# Helix and Loop: A Nanobody on a Glutamyl-tRNA Reductase Dimerisation Domain

The target is the tetrapyrrole biosynthesis glutamyl-tRNA reductase dimerisation domain-containing protein from Cyanophyceae.

Target sequence: MDDLKAVVAQNQESRRRIAQEAEGLLEEESEAFDVWLRSLETVTTISCLRDKIETIREQELEKALSRLGSEFAEKHQEVIEALTRGIVNKILHDPMVQLRAQQDVEARRRCMQTLQMLFNLDVEELFS

Starting nanobody, the first baseline: EVQLVESGGGLVQAGGSLRLSCVASGIIIGLAYMAWYRQPPGNERDWVATISPRSIRYADSVKGRFTVSRDNAKNTLYLQMNSLEPEDTATYYCWDAYWDIWGQGTLVTVSS

A model of the two together, with the target as the first chain:
């Protein structure tokens, strides 16, 4: 509840805009409303995934720099950090291309649910 | 149409401050995973900072001097840059992770 309230508080104006758009879609067709909702789910799932990966990257980078000693770490930290970011971006490149290309709303929803399960993402925490 | 537009760059003296803006269209800033990058003249793009619904992260070279924030009502991402140094001279870009799109950039020049 507190995390959703924090997210809602931080995004109150954006949420107002979403609510107004959702109201219009409900007046037109419930089909369009479902498509709109699924696009929000995709964005939030990817944001959660990126946050989790970034936490892991940062923790592993810190461990590595600590083992190398302060002199070596200070001299080479930026290059090593760029290496870790390059690896993450390269791993995520193809999945993101495929996700953006997926036009089947139900297939995309299933992909999002699978990502949430496999990576233990707490998407509801962003909204709670 | 999904679009990012940066602004606020310019010429500033060392020690000065600037605030960059990134206005987003087709993206709900408060739900997005976004970042600031910079490209110094003749160099590759370097990561500056990342913002998501739950976190903000900074490159060590800018910690304590740069602050990322957002205004959800204006759907705008900000980069407040203080204590600017000549090595901060670069074209600054905002980036959205989901769409993998960049703005056209805004040039910041820091003179000594």
């Amino acid at each position: 509840m507190d995390d959703l309230k924090a997210v809602v508080a931080q995004n109150q104006e954006s949420r107002r805009r979403i609510a107004q758009e959702a109201e219009g879609l409900l007046e037109e067709e419930s089909e369009a409303f479902d498509v709109w909702l699924r696009s929000l789910e995709t964005v939030t799932t990817i944001s959660c995934l990126r946050d989790k990966i970034e936490t892991i990257r940062e923790q592993e980078l810190e461990k590595a720099l600590s083992r190398l000693g302060s002199e070596f770490a200070e001299k080479h930290q930026e290059v090593i950090e760029a290496l870790t970011r390059g690896i993450v971006n390269k791993i995520l490149h193809d999945p993101m291309v495929q996700l953006r290309a997926q036009q089947d709303v139900e297939a995309r929803r299933r992909c999002m649910q699978t990502l949430q399960m496999l990576f233990n993402l707490d998407v509801e925490e962003l909204f709670s | 149409e999904v679009q990012l537009v940066e602004s606020g760059g310019g010429l500033v003296q060392a020690g000065g401050s600037l605030r960059l803006s990134c206005v987003a269209s087709g993206i709900i800033i408060g739900l997005a995973y976004m970042a600031w990058y910079r490209q110094p003249p003749g160099n590759e793009r370097d990561w500056v900072a990342t913002i998501s619904p739950r976190s903000i992260r900074y490159a060590d070279s800018v910690k304590g001097r740069f602050t990322v924030s957002r205004d959800n009502a204006k759907n705008t991402l900000y980069l407040q840059m203080n204590s600017l140094e000549p090595e901060d001279t670069a074209t600054y870009y905002c980036w959205d992770a989901y769409w993998d799109i960049w703005g056209q950039g805004t040039l910041v020049t820091v003179s000594s």

Every structure, contact and ranking below was computed by a model; none was measured.

## I28T and A97W

The first variant made two swaps in the starting design, numbered here sequentially along the chain. I28, in CDR1, only grazed the target's L40. A97, in CDR3, packed against the target's R50. I28T put a smaller, more polar side chain at the first position, and A97W put a very large aromatic one at the second.

The pair was predicted to be strongly harmful, and the baseline stayed as it was. The model found no reliable placement for the variant, so its contacts cannot be read. Tryptophan may simply have been too big for alanine's place, but the two swaps were not separated.

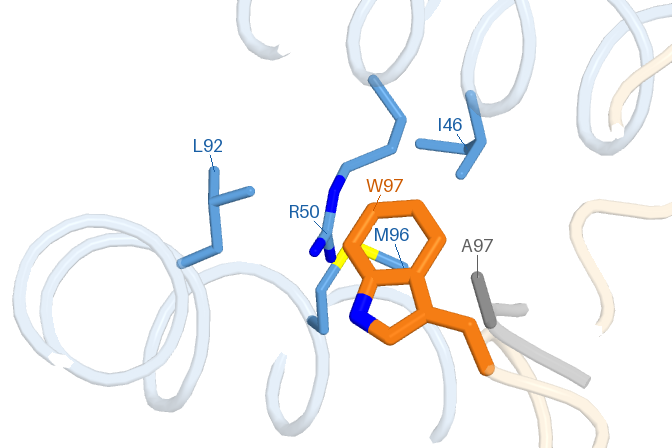
Close-up of A97W, with the old side chain in gray, the new one in orange and the target's I46, R50, L92 and M96 in blue. These views use one predicted model apiece and draw its polar contacts as dashes; the text follows the consensus of the predictions, so the two can differ.

## Y33H and R54N

Y33, in CDR1, packed on the target's S47, R50 and D51, and its backbone hydrogen-bonded to S47. R54, in CDR2, formed a salt bridge with the target's E125 and packed on L126. Histidine replaced the tyrosine, and asparagine the arginine.

This variant ranked far worse than the baseline. H33 kept the backbone bond and the packing on S47 and R50, but lost D51. N54 held no steady contact at all, and binder residue D60 lost its hydrogen bond to the target's Q77. A likely contributor is charge: asparagine is neutral and cannot replace a salt bridge to E125.

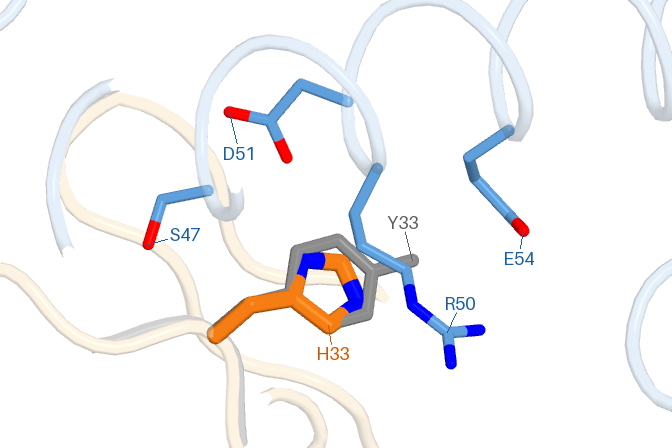
Close-up of Y33H beside the target's S47, R50, D51 and E54.

## P53R and Y98N

P53, in CDR2, packed on the target's S47 and L126. Y98, in CDR3, lay across T42, V43, I46 and M96, while its backbone hydrogen-bonded to the target's R100. The swaps brought in a long charged side chain and a small polar one.

Together they were expected to hurt badly. The binder shifted on the target. R53 stayed on L126 and its side chain bonded to that residue's backbone, while N98 bonded to V43's backbone and to S47 but packed only on I46. Y33 turned from S47 towards E54, Y37 gained a bond to N89, and S55 lost its bond to D51. Asparagine probably covered the greasy patch too poorly, though P53R may share the blame.

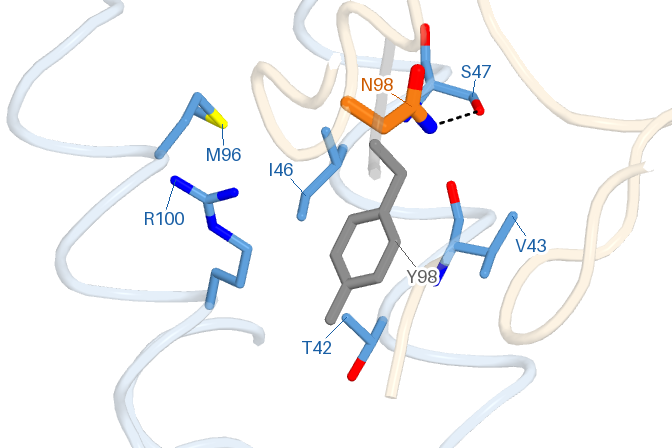
Close-up of Y98N with the target's T42, V43, I46, S47, M96 and R100.

## A32V and Y33K

Both positions are in CDR1. A32 came only lightly against the target's V43 and S47, whereas its neighbor Y33 packed on S47, R50 and D51 and bonded to S47 through its backbone. Valine added a little bulk at 32; lysine exchanged an aromatic ring for a flexible positive charge at 33.

The variant ranked far worse, again without a dependable pose. Lysine could in principle attract D51, but it would also sit near the positive R50 and lacks tyrosine's ring. That is a plausible reason, not a proven one, since A32V came along with it.

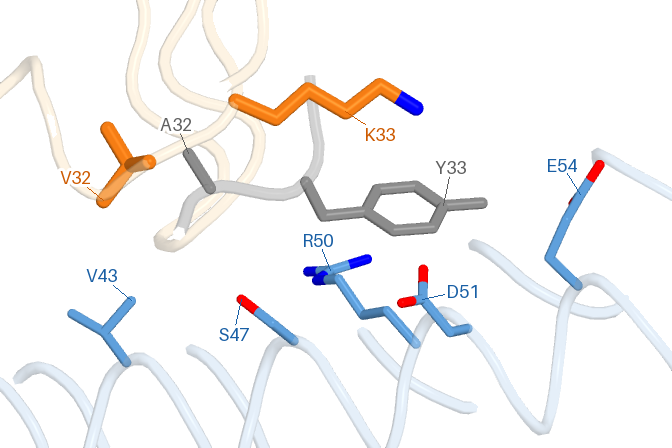
Close-up of Y33K and A32V near the target's V43, S47, R50, D51 and E54.

## I28E and G30I

These swaps also fell in CDR1. I28 made only slight contact with the target's L40, and G30 had no steady contact. Glutamate placed a negative charge at 28, while isoleucine gave position 30 a greasy, branched side chain.

The prediction was strongly unfavorable, and the baseline was kept. No trustworthy pose emerged to show where either new side chain went. A charge beside greasy L40 would be a poor match, which may explain part of the loss; the effect of G30I remains unknown.

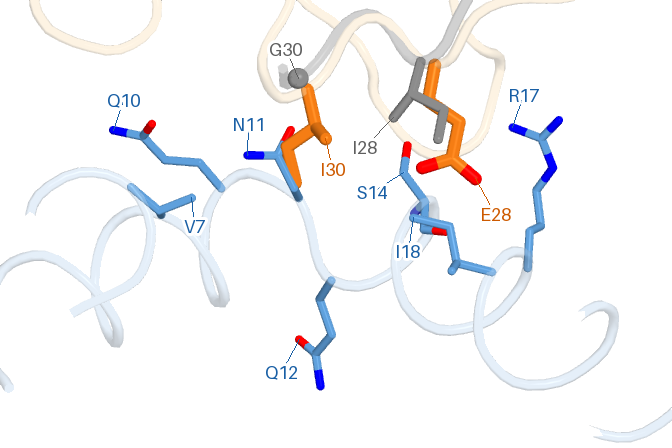
I28E and G30I, laid onto the baseline's pose, with the target's V7, Q10, N11, Q12, S14, R17 and I18.

## S52T and Y98K

S52, in CDR2, hydrogen-bonded to the target's D51. Y98, in CDR3, packed on T42, V43, I46 and M96 and reached R100 through its backbone. Threonine kept the hydroxyl of serine and added a methyl group; lysine replaced the tyrosine ring with a charged chain.

This variant, too, ranked far worse, and the model could not place it with confidence. Y98K is the easier swap to fault, because it brings a positive charge to a largely greasy patch with the positive R100 close by. The gentler S52T was not tested alone and so is not cleared.

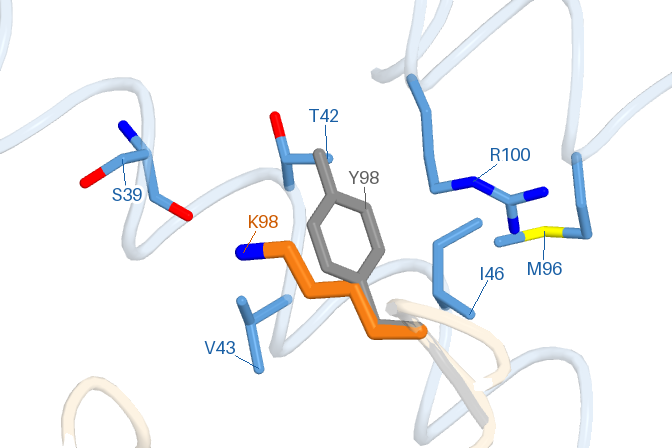
Y98K, laid onto the baseline's pose, beside the target's S39, T42, V43, I46, M96 and R100.

## S55R and W95Q

S55, in CDR2, hydrogen-bonded to the target's D51. W95, at the start of CDR3, just brushed R50. The variant placed a long, positive arginine at 55 and a smaller, polar glutamine at 95.

It was predicted to be far more harmful than helpful, with no settled pose. Arginine carries the right charge for D51, so charge alone does not explain the result. Its greater size where serine had fitted is one possible cause; the loss of tryptophan's aromatic surface is another.

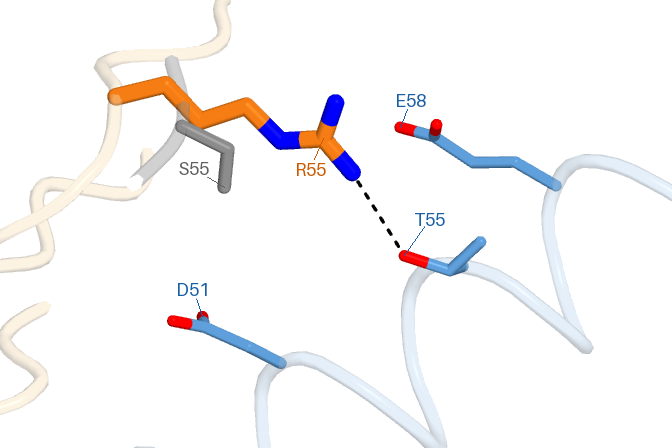
Close-up of S55R with the target's D51, T55 and E58.

## G30I and P53R

Two swaps seen earlier with other partners were now joined. G30, in CDR1, still had no steady contact in the baseline, and P53, in CDR2, packed on the target's S47 and L126.

The combination ranked far worse. I30 found no steady contact either. R53 kept its packing on L126 and added a side-chain bond to that residue's backbone, but gave up S47. L31 gained packing on L40 and W99 on R100, while Y33 lost its backbone bond to S47. These modest changes do not explain so large a drop.

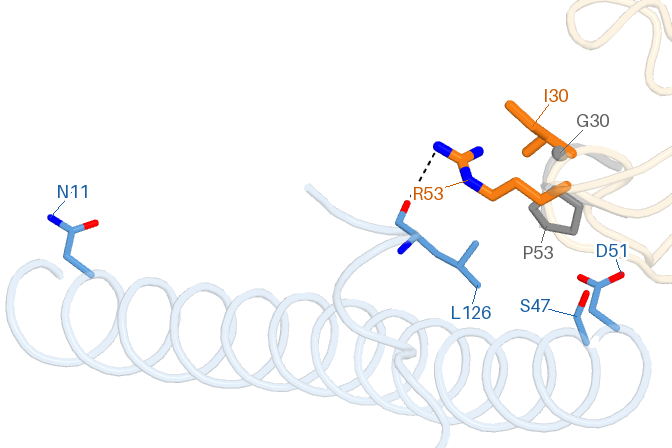
Close-up of P53R and G30I near the target's N11, S47, D51 and L126.

## L31Q and R57H

L31, in CDR1, packed on the target's F127, and its backbone hydrogen-bonded to S47. R57, in CDR2, packed on E54 and made a salt bridge with E58. Glutamine replaced the greasy leucine, and histidine the arginine.

The variant was expected to hurt severely, and its pose could not be trusted. Both swaps look costly on chemical grounds: glutamine is a polar partner for F127, and histidine is shorter than arginine and usually less positive beside acidic E58. Their shares cannot be divided.

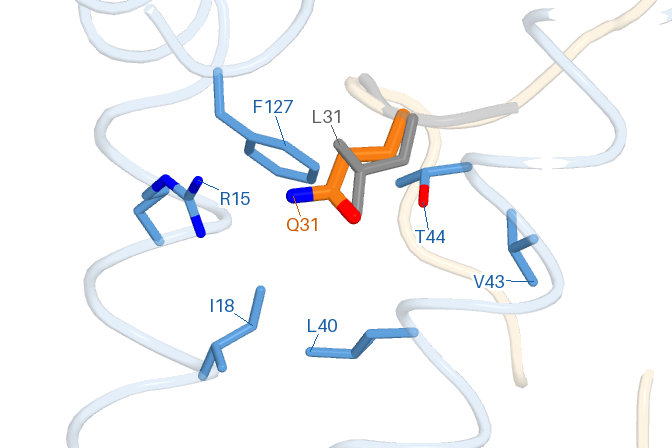
L31Q, laid onto the baseline's pose, with the target's R15, I18, L40, V43, T44 and F127.

## G30L and Y98V

G30, in CDR1, still touched nothing steadily. Y98, in CDR3, packed on the target's T42, V43, I46 and M96, with a backbone bond to R100. Leucine gave position 30 a greasy side chain, and valine cut position 98 down to a small one.

This variant ranked better, and both swaps were carried into the new baseline. L30 packed on L40. V98 kept V43 and I46 but lost T42, M96 and the backbone bond. Elsewhere, I28 gained S39, R54 gained D51 and W95 gained R50, while S55 lost its bond to D51 and D60 its bond to Q77. Greasy side chains on greasy partners probably helped, though neither swap can claim the gain alone.

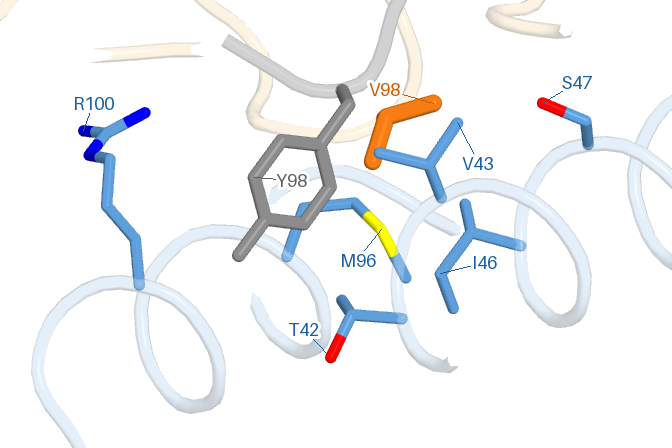
Close-up of Y98V beside the target's T42, V43, I46, S47, M96 and R100.

## I28L and P53N

In the new baseline, I28 packed on the target's S39, L40 and V43, and P53 on S47 and L126. The first swap kept a greasy side chain but changed its shape; the second replaced proline with a polar asparagine.

The variant ranked worse, though not drastically so, and was set aside. The binder shifted. L28 only skimmed W36 and S39, and N53 kept L126 but not S47. L30 gained V43, yet L31 lost its packing on T44, and both L31 and Y33 lost their backbone bonds to S47. The weaker fit around S47 is a reasonable explanation, with either swap possibly responsible.

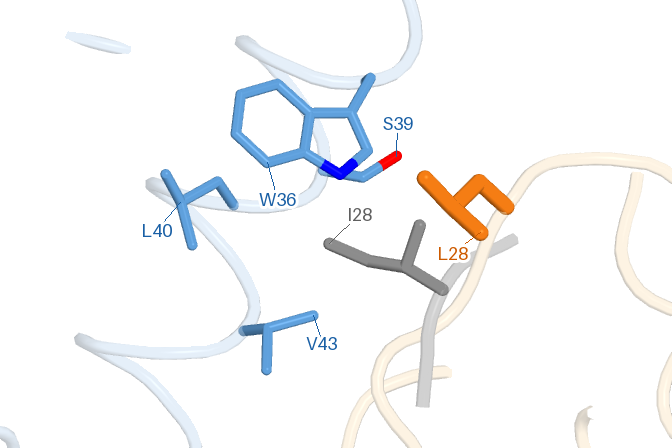
Close-up of I28L with the target's W36, S39, L40 and V43.

## A32S and W99L

A32, in CDR1, lightly touched the target's V43 and S47. W99, in CDR3, packed on T42, R100 and R108, and its backbone bonded to R100. Serine made position 32 more polar, while leucine replaced a broad aromatic side chain with a smaller greasy one.

The predicted effect was heavily harmful, and no firm pose was found. Leucine cannot offer tryptophan's wide surface to the arginines, which may account for much of the loss. Because A32S was present too, that remains an inference.

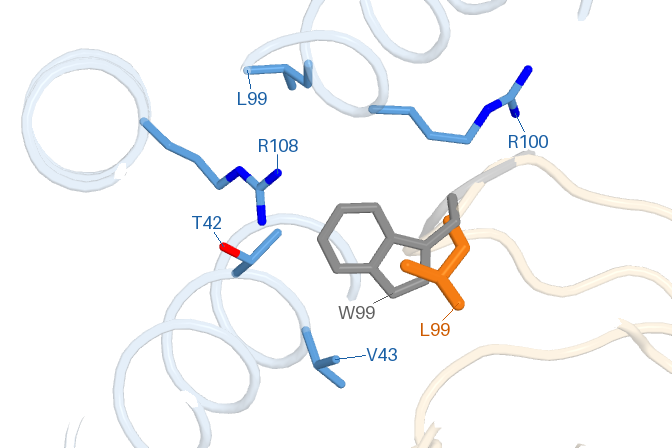
W99L, laid onto the baseline's pose, with the target's T42, V43, L99, R100 and R108.

## A97Q and I101E

Here both swaps lay in CDR3. A97 packed on the target's R50, and I101 on R100. Glutamine lengthened the first side chain; glutamate made the second negative.

The variant ranked far worse than the baseline. With no reliable pose, it is unclear whether E101 ever met R100, but an opposite charge there was evidently not enough to rescue the pair. Glutamine's extra bulk in alanine's place may have been a problem.

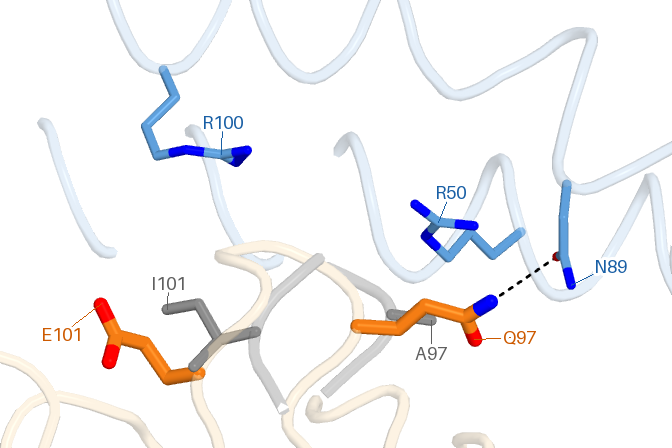
Close-up of A97Q and I101E near the target's R50, N89 and R100.

## R54Y and R57H

Two CDR2 arginines were changed at once. R54 packed on the target's D51 and L126, bonded through its side chain to the backbone of D122, and formed a salt bridge with E125. R57 packed on E54 and E58 and made salt bridges with both. Tyrosine took the first place and histidine the second.

The model expected this to hurt greatly and gave no dependable pose. The likeliest reason is lost positive charge: tyrosine is neutral and histidine usually mostly so, while the target is acidic here.

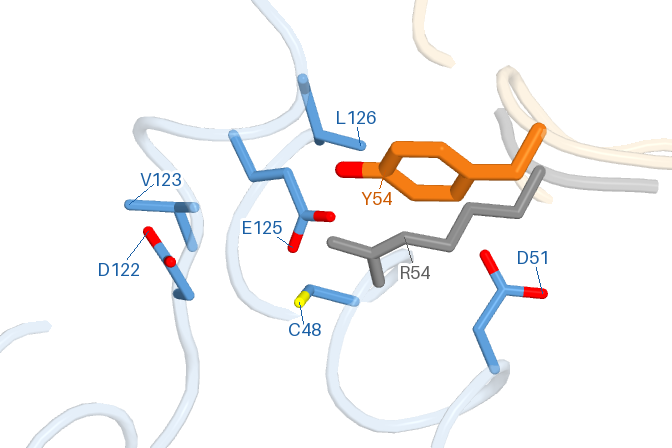
R54Y, laid onto the baseline's pose, with the target's C48, D51, D122, V123, E125 and L126.

## R54K and W99F

These swaps were more conservative. R54, in CDR2, contacted D51, L126, D122 and E125 on the target; lysine preserved its charge. W99, in CDR3, packed on T42, R100 and R108 and bonded to R100 through its backbone; phenylalanine preserved an aromatic ring.

Even so, the variant ranked far worse and could not be placed convincingly. Phenylalanine is smaller than tryptophan, so reduced coverage is one possible cause. The test does not show which swap mattered more.

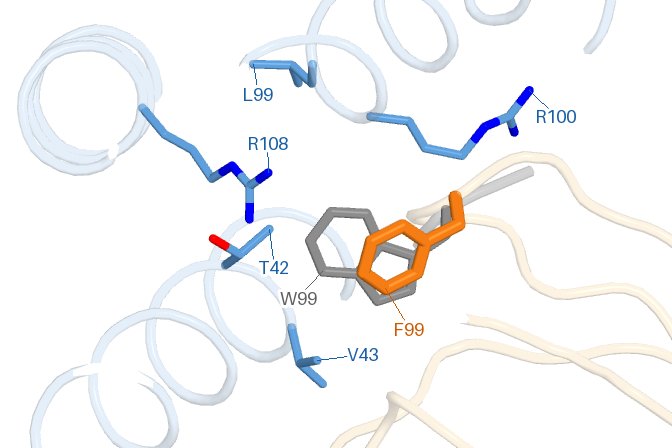
W99F, laid onto the baseline's pose, with the target's T42, V43, L99, R100 and R108.

## I28M and D100Y

I28, in CDR1, packed on the target's S39, L40 and V43. D100, in CDR3, hydrogen-bonded to H93 and made a backbone bond to R100. Methionine gave position 28 a longer, flexible greasy chain, and tyrosine replaced a small acid with a large aromatic residue.

This variant ranked better and became the new baseline, with both swaps retained. M28 kept the old contacts and added W36. Y100 kept both hydrogen bonds and also packed on H93, M96, V97 and R100. In exchange, L31 lost T44, and W99 lost its packing and backbone bond at R100. The larger side chains probably gained by covering more surface, but the credit is shared.

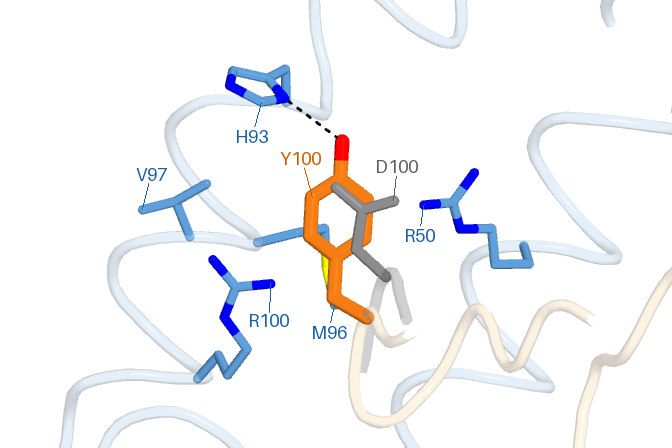
Close-up of D100Y with the target's R50, H93, M96, V97 and R100.

## M28Y and W99T

M28 now packed on the target's W36, S39, L40 and V43. W99 had settled on S39, T42 and V43. Tyrosine brought a bulkier, stiffer side chain to CDR1, and threonine a small, polar one to CDR3.

The outcome was predicted to be much worse, with no secure pose to examine. Threonine would leave much of tryptophan's surface uncovered, a plausible cause. Whether tyrosine also fitted badly at 28 cannot be told from this pair.

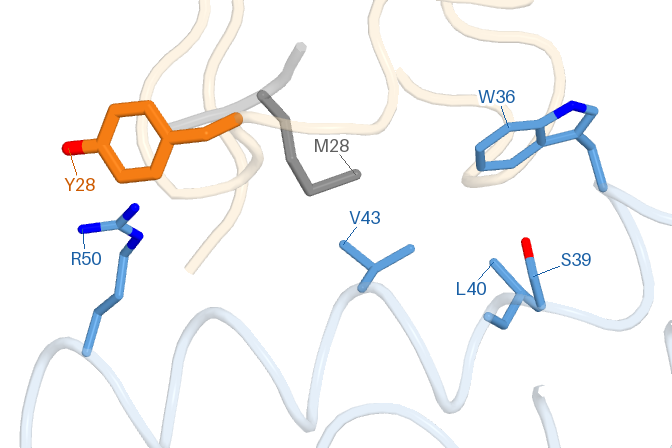
Close-up of M28Y beside the target's W36, S39, L40, V43 and R50.

## M28I and R54K

One swap returned position 28 to isoleucine, giving up M28's packing on the target's W36, S39, L40 and V43. The other replaced R54, which packed on D51 and formed a salt bridge with E125, with lysine.

The variant ranked worse, by a moderate margin, so M28 and R54 stayed. I28 only grazed W36, S39 and L40. K54 still packed on D51 but lost the salt bridge. Y33's backbone bond to S47 and S52's bond to D51 also disappeared, while N72 gained a backbone bond to R17. The lost salt bridge and looser greasy contact both fit the decline.

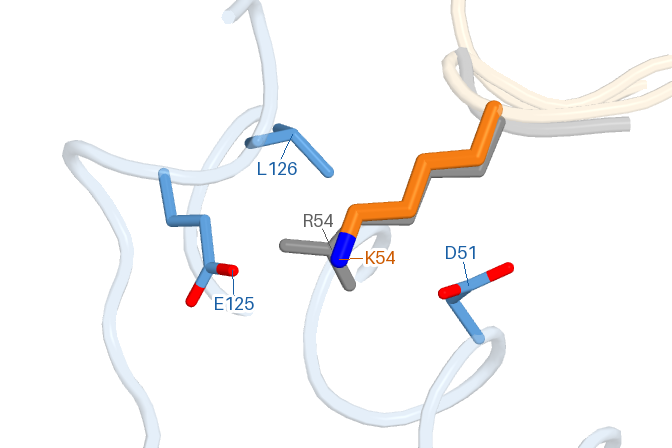
Close-up of R54K, with the baseline binder laid onto the variant's pose, and the target's D51, E125 and L126.

## P53T and A97D

P53, in CDR2, packed on the target's S47 and L126, and A97, in CDR3, on R50. Threonine made the first position more polar; aspartate put a negative charge opposite the arginine.

The variant ranked far worse, and the baseline stood. No reliable pose was available. Aspartate's charge should suit R50, so its failure to help suggests that charge matching alone was insufficient. Threonine's weaker greasy character beside L126 may also have counted.

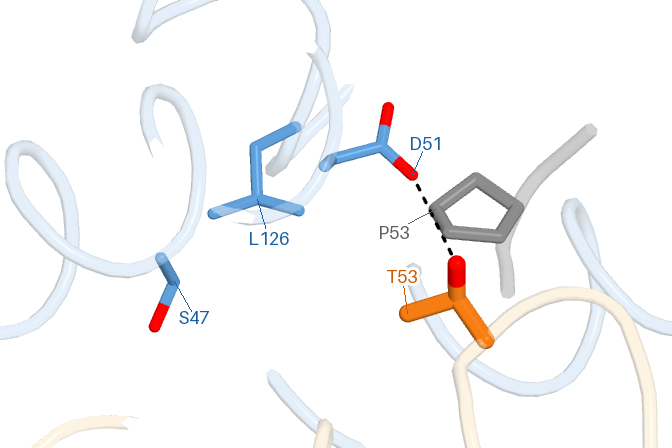
Close-up of P53T with the target's S47, D51 and L126.

## The best-ranked design

The best design overall was the variant that introduced I28M and D100Y on top of G30L and Y98V. It ranked far better than the starting nanobody, and its modelled interface was confident.

Best design: EVQLVESGGGLVQAGGSLRLSCVASGIMILLAYMAWYRQPPGNERDWVATISPRSIRYADSVKGRFTVSRDNAKNTLYLQMNSLEPEDTATYYCWDAVWYIWGQGTLVTVSS

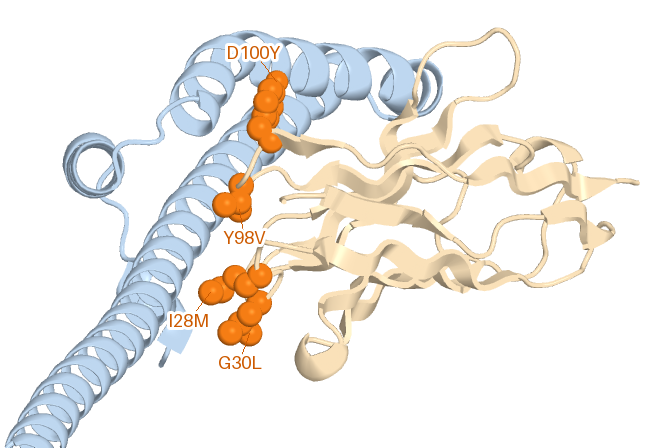
The whole complex, with the target in pale blue, the binder in pale orange and the side chains that differ from the start, M28, L30, V98 and Y100, as orange spheres.

## What this target wants from a binder

The predictions favor a greasy CDR1 against the target's W36, S39, L40 and V43. Methionine at 28 was the best choice seen; isoleucine and leucine made lighter contact in variants that ranked worse, each with a second swap. Leucine at 30 came with a gain, whereas isoleucine there appeared only in poor variants. L31, on F127, and Y33, near S47, R50 and D51, are best left alone on present evidence.

In CDR2, they favor arginine at 54 and 57, facing the acidic E125, E54 and E58. No replacement was predicted to help, including lysine at 54. Proline at 53 also outlasted arginine, asparagine and threonine beside S47 and L126. S52 and S55, near D51, gave no reason to change them.

In CDR3, small, greasy valine at 98 suits V43 and I46, while asparagine and lysine fared badly. The predictions also favor a broad tryptophan at 99, an aromatic tyrosine at 100 near H93, M96, V97 and R100, and a small alanine at 97 against R50.

What to avoid follows: polar or charged side chains on the greasy patch, loss of positive charge opposite the acids, and bulk at 97. Most swaps were tested in pairs, so these are leanings rather than rules, and only experiment could show whether the design binds.